# Shaping a minibinder for a plant acyl carrier protein

The target is an acyl carrier protein from Pentapetalae, a large group of flowering plants. Proteins of this family hold growing acyl chains during fatty acid synthesis.

The target sequence, which may cover only one domain: MALRAAVLRHVRVPLQAAPKLQPWRAMSSHGDDHLSKEEVVERVLAVVKDFPKVDPSRVSPDVHFQKDLGLDSLDNVEIVMALEEEFKLEIPDKEADKIDSCHLAIEYISNHPMAG

The site runs from the target's Asp72 to Asp97, with its Lys53 alongside. It is mostly helical and mixes acidic side chains with hydrophobic ones.

The starting binder has 81 residues and three helices: SLSEEELEEDRRIAEEIEREFYEEMEKYYREASGRAMFDAYARHLRRRLRQIRDPEIRAELIARLREIEDKFDRKFLELLQ

The two are predicted to dock like this:
Amino acid sequence: MALRAAVLRHVRVPLQAAPKLQPWRAMSSHGDDHLSKEEVVERVLAVVKDFPKVDPSRVSPDVHFQKDLGLDSLDNVEIVMALEEEFKLEIPDKEADKIDSCHLAIEYISNHPMAG
Amino acid sequence: SLSEEELEEDRRIAEEIEREFYEEMEKYYREASGRAMFDAYARHLRRRLRQIRDPEIRAELIARLREIEDKFDRKFLELLQ
Repeated sequence: MALRAAVLRHVRVPLQAAPKLQPWRAMSSHGDDHLSKEEVVERVLAVVKDFPKVDPSRVSPDVHFQKDLGLDSLDNVEIVMALEEEFKLEIPDKEADKIDSCHLAIEYISNHPMAG
Repeated sequence: SLSEEELEEDRRIAEEIEREFYEEMEKYYREASGRAMFDAYARHLRRRLRQIRDPEIRAELIARLREIEDKFDRKFLELLQ
């Protein structure tokens, strides 16, 4: 039933495990409970760029969701929830209210000890 | 996965959220104070959406909320013309 996995290892199988990301990154990151800021930036920008209304070329680490990207409050709610899913966090309401830009999202997540 | 009882509760909560959102959009449209009201409502909306455990029901609700938002945005643009 999984015999196609052997053939696909050269083409698609790495996608299932992302193996070049897991072996060395997981081992080196476990000691301090923090993601690197550069990894947080990359992943936050990726989440924001995937939103349908967002022009990916306008996304940068300091972009404001409403002022710069033209997003509304519902979009802001969705982005924060998508970030929670991406980093496996539950962001308290008081902190989530403050996250209206990539900069603030990056700051919160980078300093969160349980971000994954 | 969720039980049938849990799924039905999620659907009921989704219907409540949809009505609450529609009423909030009407207030926004009527009172022309939208930014401050949306910011305060976004906190409430986030808490309400977390009460829906099933991700498919939550995604369907968000799609309906976007349709409501689009309807009010079109009405506002028509008034400016």

Every structure and binding outcome here is a computational prediction, and none comes from an assay. The starting binder has no reliable placement on the target. At each step, a script adds a few mutations to the best design so far, and they stay only if predicted binding improves. Residues belong to the binder unless marked as the target's.

## The binder's second and third helices

Does D39H/R46L/L65F improve predicted binding? No, it makes it worse. Helix 2 gives up two charged side chains, and helix 3 gains an aromatic ring. Neither version settles convincingly on the target, so contacts cannot explain the difference.

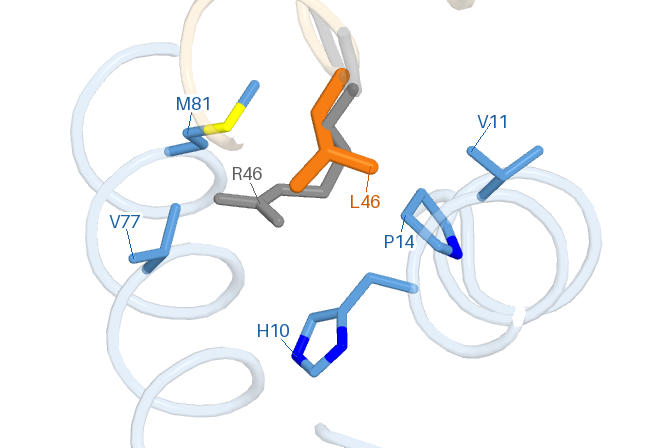
R46L near the target's Val11, Val77 and Met81, with the old binder overlaid on the new pose, the old side chain gray, the new one orange and target residues blue. Dashes in these pictures mark polar contacts in a single prediction; the text counts only contacts that most of the models share.

Is the R35M/R47I/R58H variant a predicted improvement? No, it is a regression. Removing three arginines from helices 2 and 3 may reduce attraction to an acidic site, but there is still no dependable pose to check that against.

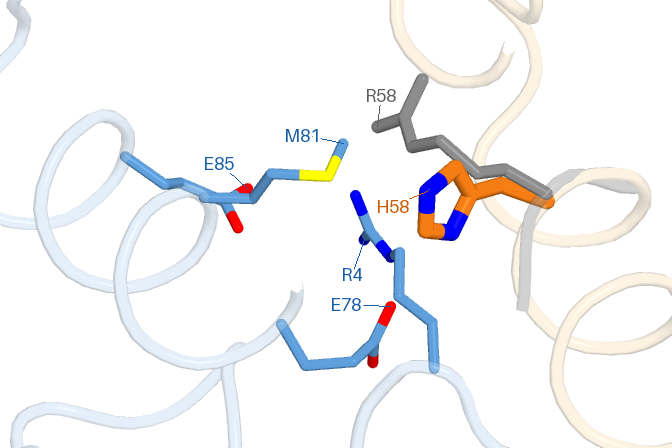
R58H with the target's Arg4, Glu78, Met81 and Glu85.

If the starting binder acquires A42L/E67R/E69Y, which way does predicted binding move? Sharply upward, and all three mutations are kept. The binder now has a well-defined position. Leu42 on helix 2 rests against the target's Ser73 and Val77, while Tyr69 on helix 3 lies against the target's Asp72 and Leu74.

Leucine offers more nonpolar surface than alanine, and tyrosine replaces a negative charge that would sit beside an aspartate. Arg67 finds no lasting partner, though it makes the binder less negative. Any of the three could contribute.

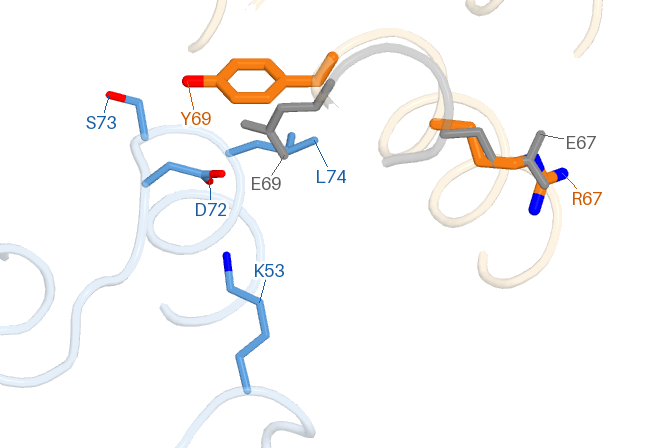
E69Y and E67R with the target's Lys53, Asp72, Ser73 and Leu74.

## Around the target's Ser73 and Leu74

Does L42R/L49R/Y69F improve modelled binding? No, it weakens it. Arg42 keeps the leucine's contact with the target's Val77, loses its Ser73 and forms a salt bridge, a pairing of opposite charges, with its Asp97. Arg49 stays on the target's Met81 and adds bridges to its Glu84 and Glu85. Phe69 holds the target's Leu74 but lets go of its Asp72.

The whole binder shifts, bringing Phe38 into contact while Arg43 leaves the target's Asp97 and Ile62 leaves the target's Glu78. New salt bridges apparently do not guarantee a better overall fit.

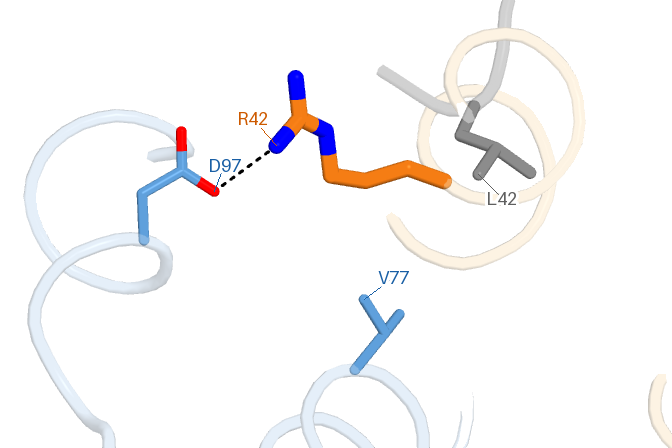
L42R with the target's Val77 and Asp97, the old binder overlaid on the new pose.

Does the L42V/R47K/R66K variant represent a computed improvement? No, it is a large regression, and the pose becomes uncertain. The swaps look mild, but valine has less reach than Leu42, and lysine lacks arginine's broad, flat guanidinium group. Beforehand, Arg47 pairs with the target's Asp93, and Arg66 on helix 3 bridges the target's Asp72, Asp75 and Glu78 while leaning on its Leu74. Positive charge alone may not sustain such a network.

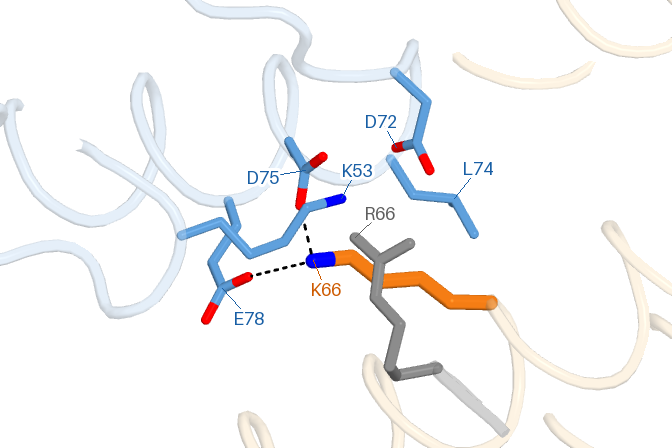
R66K with the target's Lys53, Asp72, Leu74, Asp75 and Glu78.

If the best design so far takes on D39E/H44R/K75L, where does predicted binding go? Upward, so these carry forward. Glu39 on helix 2 hydrogen-bonds to the target's Ser73, just as Asp39 does. Positions 44 and 75 make no stable contact before or after, so the contacts leave the gain unexplained. One possibility is that glutamate suits a helix better than aspartate.

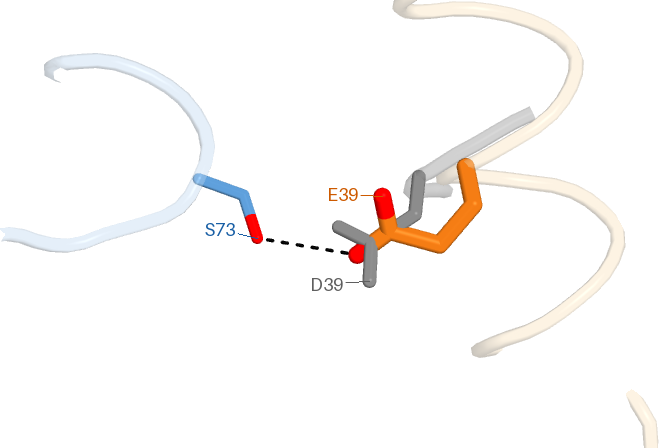
D39E beside the target's Ser73, the old binder overlaid on the new pose.

Does R47V/A59L/R66P improve expected binding? No, it makes it much worse, leaving no trustworthy placement. Ala59 has no regular partner to lose, but valine and proline cannot replace the salt bridges of Arg47 and Arg66. Proline also lacks the backbone amide hydrogen that a helix relies on, so it may distort helix 3.

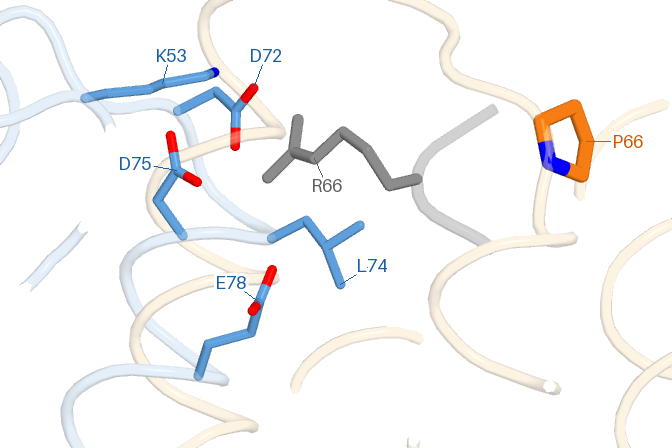
R66P overlaid on the earlier pose, near the target's Asp72, Leu74, Asp75 and Glu78.

## Helix 2 and the target's Glu84 to Asp97

Is the M25A/R43G/F72A variant an improvement in modelled binding? Yes, and it becomes the best design so far. Arg43 gives up its packing and salt bridge with the target's Asp97, and Gly43 only grazes that residue and the target's Asp93. Positions 25 and 72, on helices 1 and 3, have no steady contact in either form.

Meanwhile, Arg46 settles against the target's Glu84, and both Arg46 and Leu42 leave the target's Val77. Trimming three large side chains may let the binder seat itself differently, though no single mutation can take the credit.

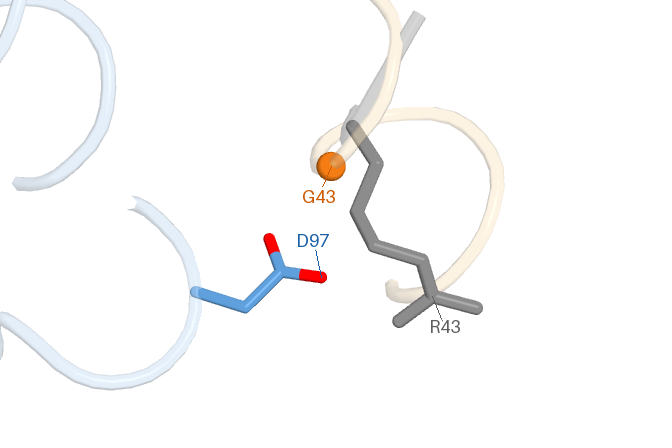
R43G beside the target's Asp97.

With R50K/L65G/R66P added, which direction does computed binding take? Steeply downward, and the binder no longer has a clear position. Arg50 normally pairs with the target's Glu84 and rests on its Glu90, while Leu65 just brushes the target's Leu74. Glycine next to proline probably destabilizes helix 3, on top of removing Arg66 from its acidic partners.

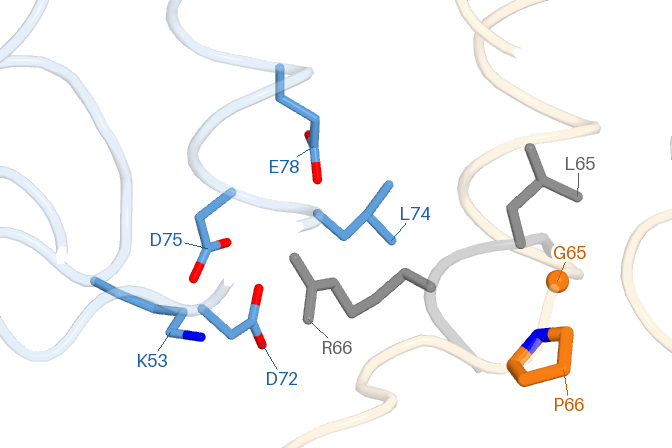
R66P and L65G overlaid on the earlier pose, near the target's Asp72, Leu74, Asp75 and Glu78.

Does G43Y/R46Y/R66M strengthen predicted binding? No, it weakens it greatly, and no reliable pose remains. Arg46 ordinarily lies across the target's Val80, Met81 and Glu84, bridges its Glu84 and Asp93, and hydrogen-bonds to the backbone of its Ile91. Tyr46 and Met66 offer bulk without positive charge, and Tyr43 may crowd the space left by glycine. This time the loss comes without any proline, which points toward the side chains themselves.

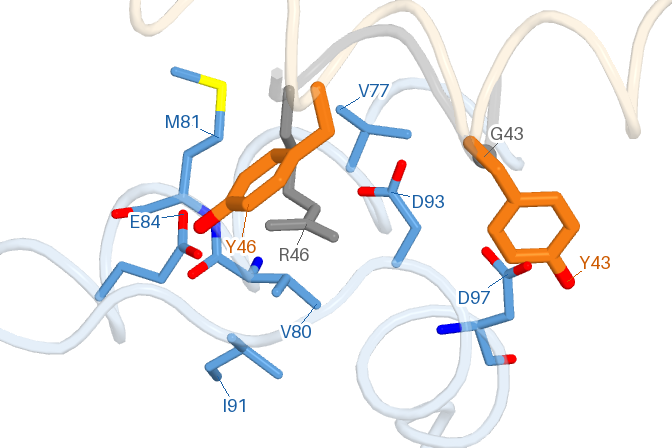
R46Y and G43Y overlaid on the earlier pose, near the target's Val80, Met81, Glu84, Ile91, Asp93 and Asp97.

Does the K27A/M37E/R50G variant come out ahead in the prediction? No, it falls behind. Positions 27 and 37 have no lasting target contact either way. Gly50, however, loses the arginine's hold on the target's Glu84 and Glu90. That is the most direct explanation, although all three mutations also make the binder more negative opposite an acidic site.

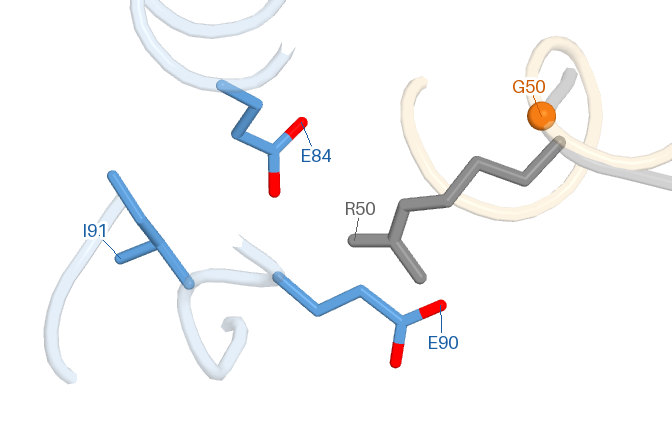
R50G with the target's Glu84, Glu90 and Ile91.

## Position 69 and the interface's surroundings

If the best design so far acquires K27R/R44Y/Y69F, how does modelled binding move? Downward. Position 27 remains out of contact, and Tyr44 loses the arginine's faint touch on the target's Asp93. Phe69 still lies against the target's Asp72 and Leu74, so the contacts say little. Both variants containing Y69F fare worse, hinting that the tyrosine hydroxyl matters, but neither tests it alone.

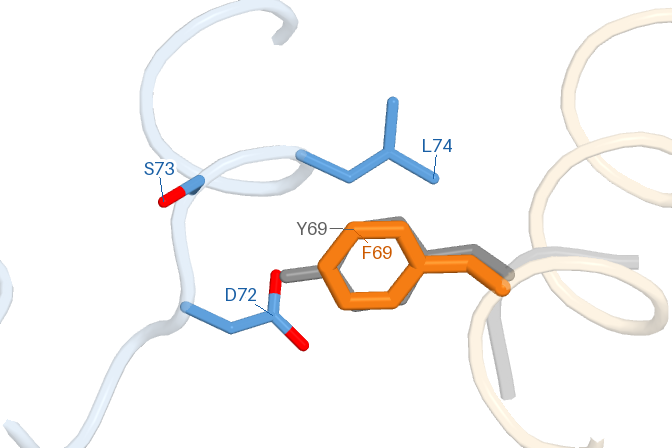
Y69F with the target's Asp72, Ser73 and Leu74.

Does Y22R/S33A improve predicted binding? No, it is roughly neutral, and the mutations are not kept. Position 22 is on helix 1 and position 33 is in a loop. Neither engages the target before or after, which fits the flat result.

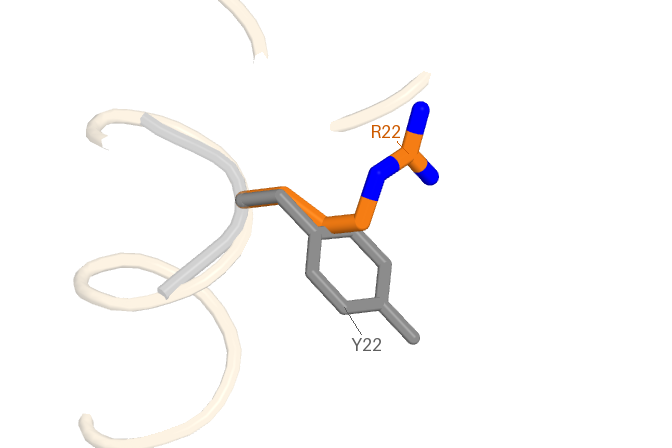
Y22R with the old binder overlaid on the new pose and no target residue close enough to draw.

## Around the target's Met81

Is the R48H/I62L variant a computed improvement? Yes, and both mutations stay. Position 48 has no steady partner as arginine or histidine. On helix 3, Ile62 sits against the target's Glu78, whereas Leu62 only skims the target's Met81.

The added contacts lie elsewhere: Leu45 meets the target's Val77, and Arg50 gains a salt bridge to the target's Glu90. The benefit may therefore be indirect, through a small adjustment in how the helices sit.

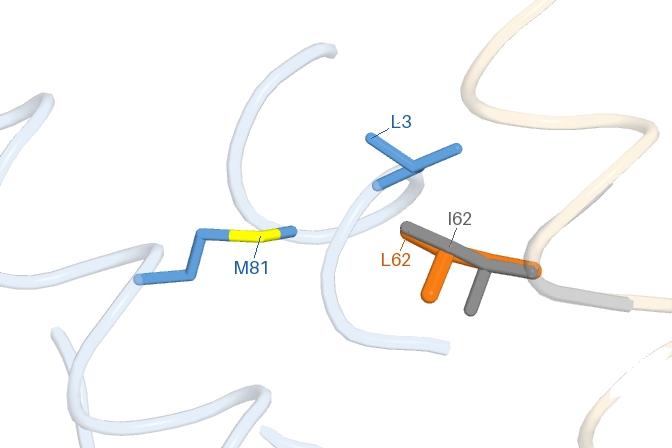
I62L with the target's Leu3 and Met81, the old binder overlaid on the new pose.

Suppose the best design so far picks up R46Q/L49Y: where does expected binding go? Far down. Gln46 still touches the target's Met81 and hydrogen-bonds to its Glu84 and Ile91 backbone, but loses the arginine's salt bridges and its packing against the target's Val80 and Glu84. Tyr49 meets the target's Met81, as leucine does.

Elsewhere, Arg58 gains a bridge to the target's Glu85, while Arg50 loses its bridge to the target's Glu90. Neutral hydrogen bonds seem a poor substitute for charge at position 46, though the bulkier Tyr49 may share the blame.

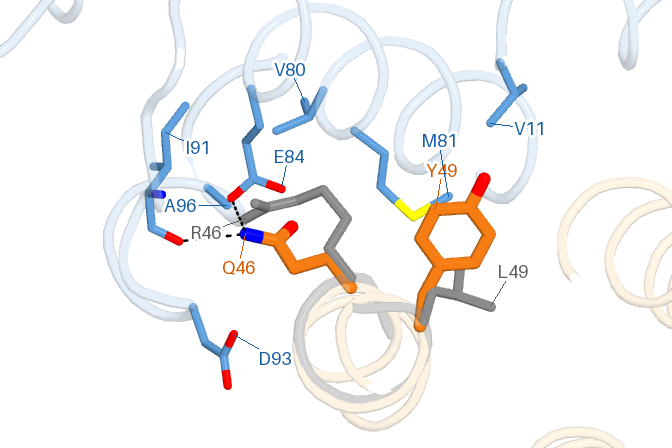
R46Q and L49Y with the target's Val80, Met81, Glu84, Ile91 and Asp93, the old binder overlaid on the new pose.

## Helix 3 and the target's Asp72 to Glu78

Does R35E/R44A/Y69A improve modelled binding? No, it makes it far worse, and the placement becomes unreliable. By now Tyr69 both covers the target's Asp72 and Leu74 and hydrogen-bonds to the backbone of its Ser73, work that alanine's methyl group cannot do. Arg35 has no firm contact and Arg44 only a glancing one, so the tyrosine is the likeliest cause, although lost positive charge could add to it.

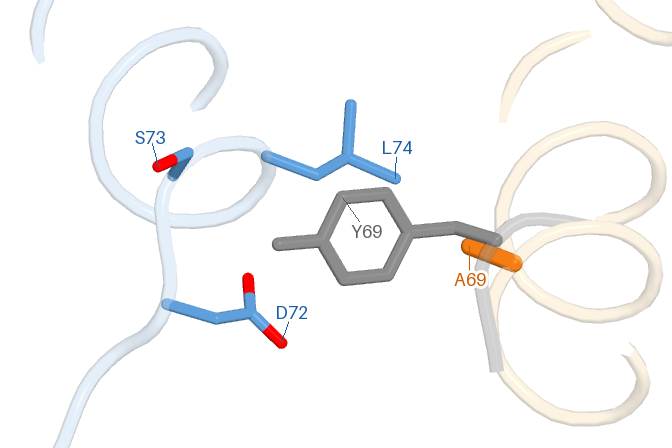
Y69A overlaid on the earlier pose, near the target's Asp72, Ser73 and Leu74.

Does the R47K/L49R/R66N variant represent a predicted improvement? No, it is a severe regression with no dependable pose. Short, neutral asparagine is unlikely to span the acids that Arg66 bridges. Arg49 also puts a charge where leucine meets the target's Met81, and Lys47 alters a partner of the target's Asp93, so the causes cannot be separated.

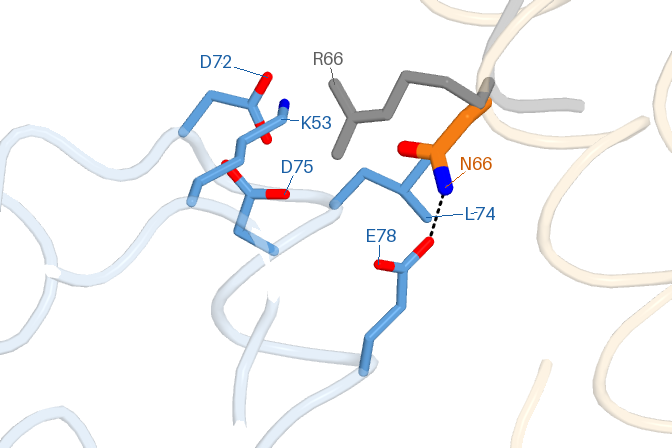
R66N with the target's Lys53, Asp72, Leu74, Asp75 and Glu78.

If L42R/G43L/Y69Q joins the best design so far, which way does computed binding move? Strongly downward. Arg42 retains the leucine's contact with the target's Ser73, and Leu43 presses on the target's Asp97, which glycine hardly reaches. Gln69 keeps only the target's Leu74, losing the tyrosine's other packing and its backbone hydrogen bond.

Leu45 also comes off the target's Val77, and Arg46 stops packing against the target's Val80 and Glu84. The larger side chains at 42 and 43 may be propping helix 2 away from the surface.

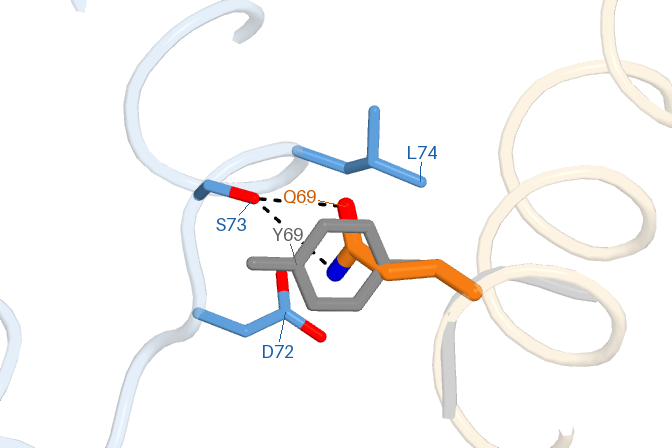
Y69Q with the target's Asp72, Ser73 and Leu74, the old binder overlaid on the new pose.

## The whole interface

The best design overall combines A42L/E67R/E69Y, D39E/H44R/K75L, M25A/R43G/F72A and R48H/I62L. It is predicted to bind far better than the start, with a confidently modelled interface.

Its sequence: SLSEEELEEDRRIAEEIEREFYEEAEKYYREASGRAMFEAYLGRLRRHLRQIRDPEIRAELLARLRRIYDKADRLFLELLQ

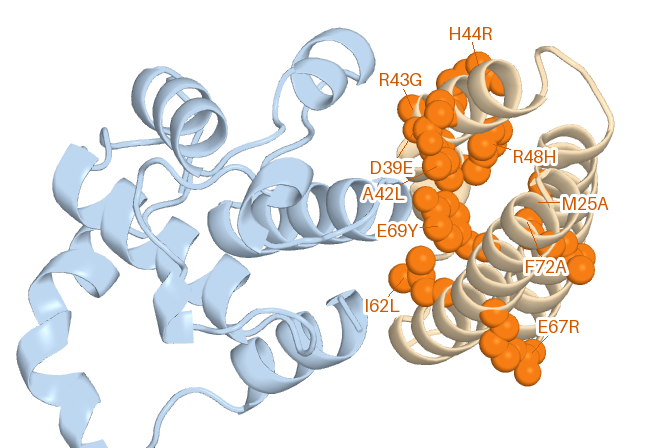
The final complex, with the target pale blue, the binder pale orange and side chains that differ from the start as orange spheres.

The predictions favor a binder that meets the target's acids with arginines and covers the nonpolar patches between them. On helix 2, that means Arg46 reaching the target's Glu84 and Asp93, supported by Arg47 and Arg50. On helix 3, it means Arg66 among the target's Asp72, Asp75 and Glu78. Every variant replacing Arg66 is predicted to bind far worse, even with lysine, though each carries other mutations too.

For packing, the predictions favor leucines at 42, 45 and 49, against the target's Ser73, Val77 and Met81 respectively. They prefer tyrosine at 69, which covers the target's Leu74 and joins Glu39 in hydrogen-bonding to the target's Ser73. Some like charges remain close, including Asp70 and the target's Asp72, but no step tests position 70.

Because mutations always arrive in groups, these preferences are inferences. The predictions argue against proline in helix 3, neutral replacements for Arg46, Arg50 or Arg66, and bulky hydrophobic residues in place of Gly43. They also discourage trading Leu42 or Leu49 for arginine: even on this acidic target, positive charge appears to help only where it fits.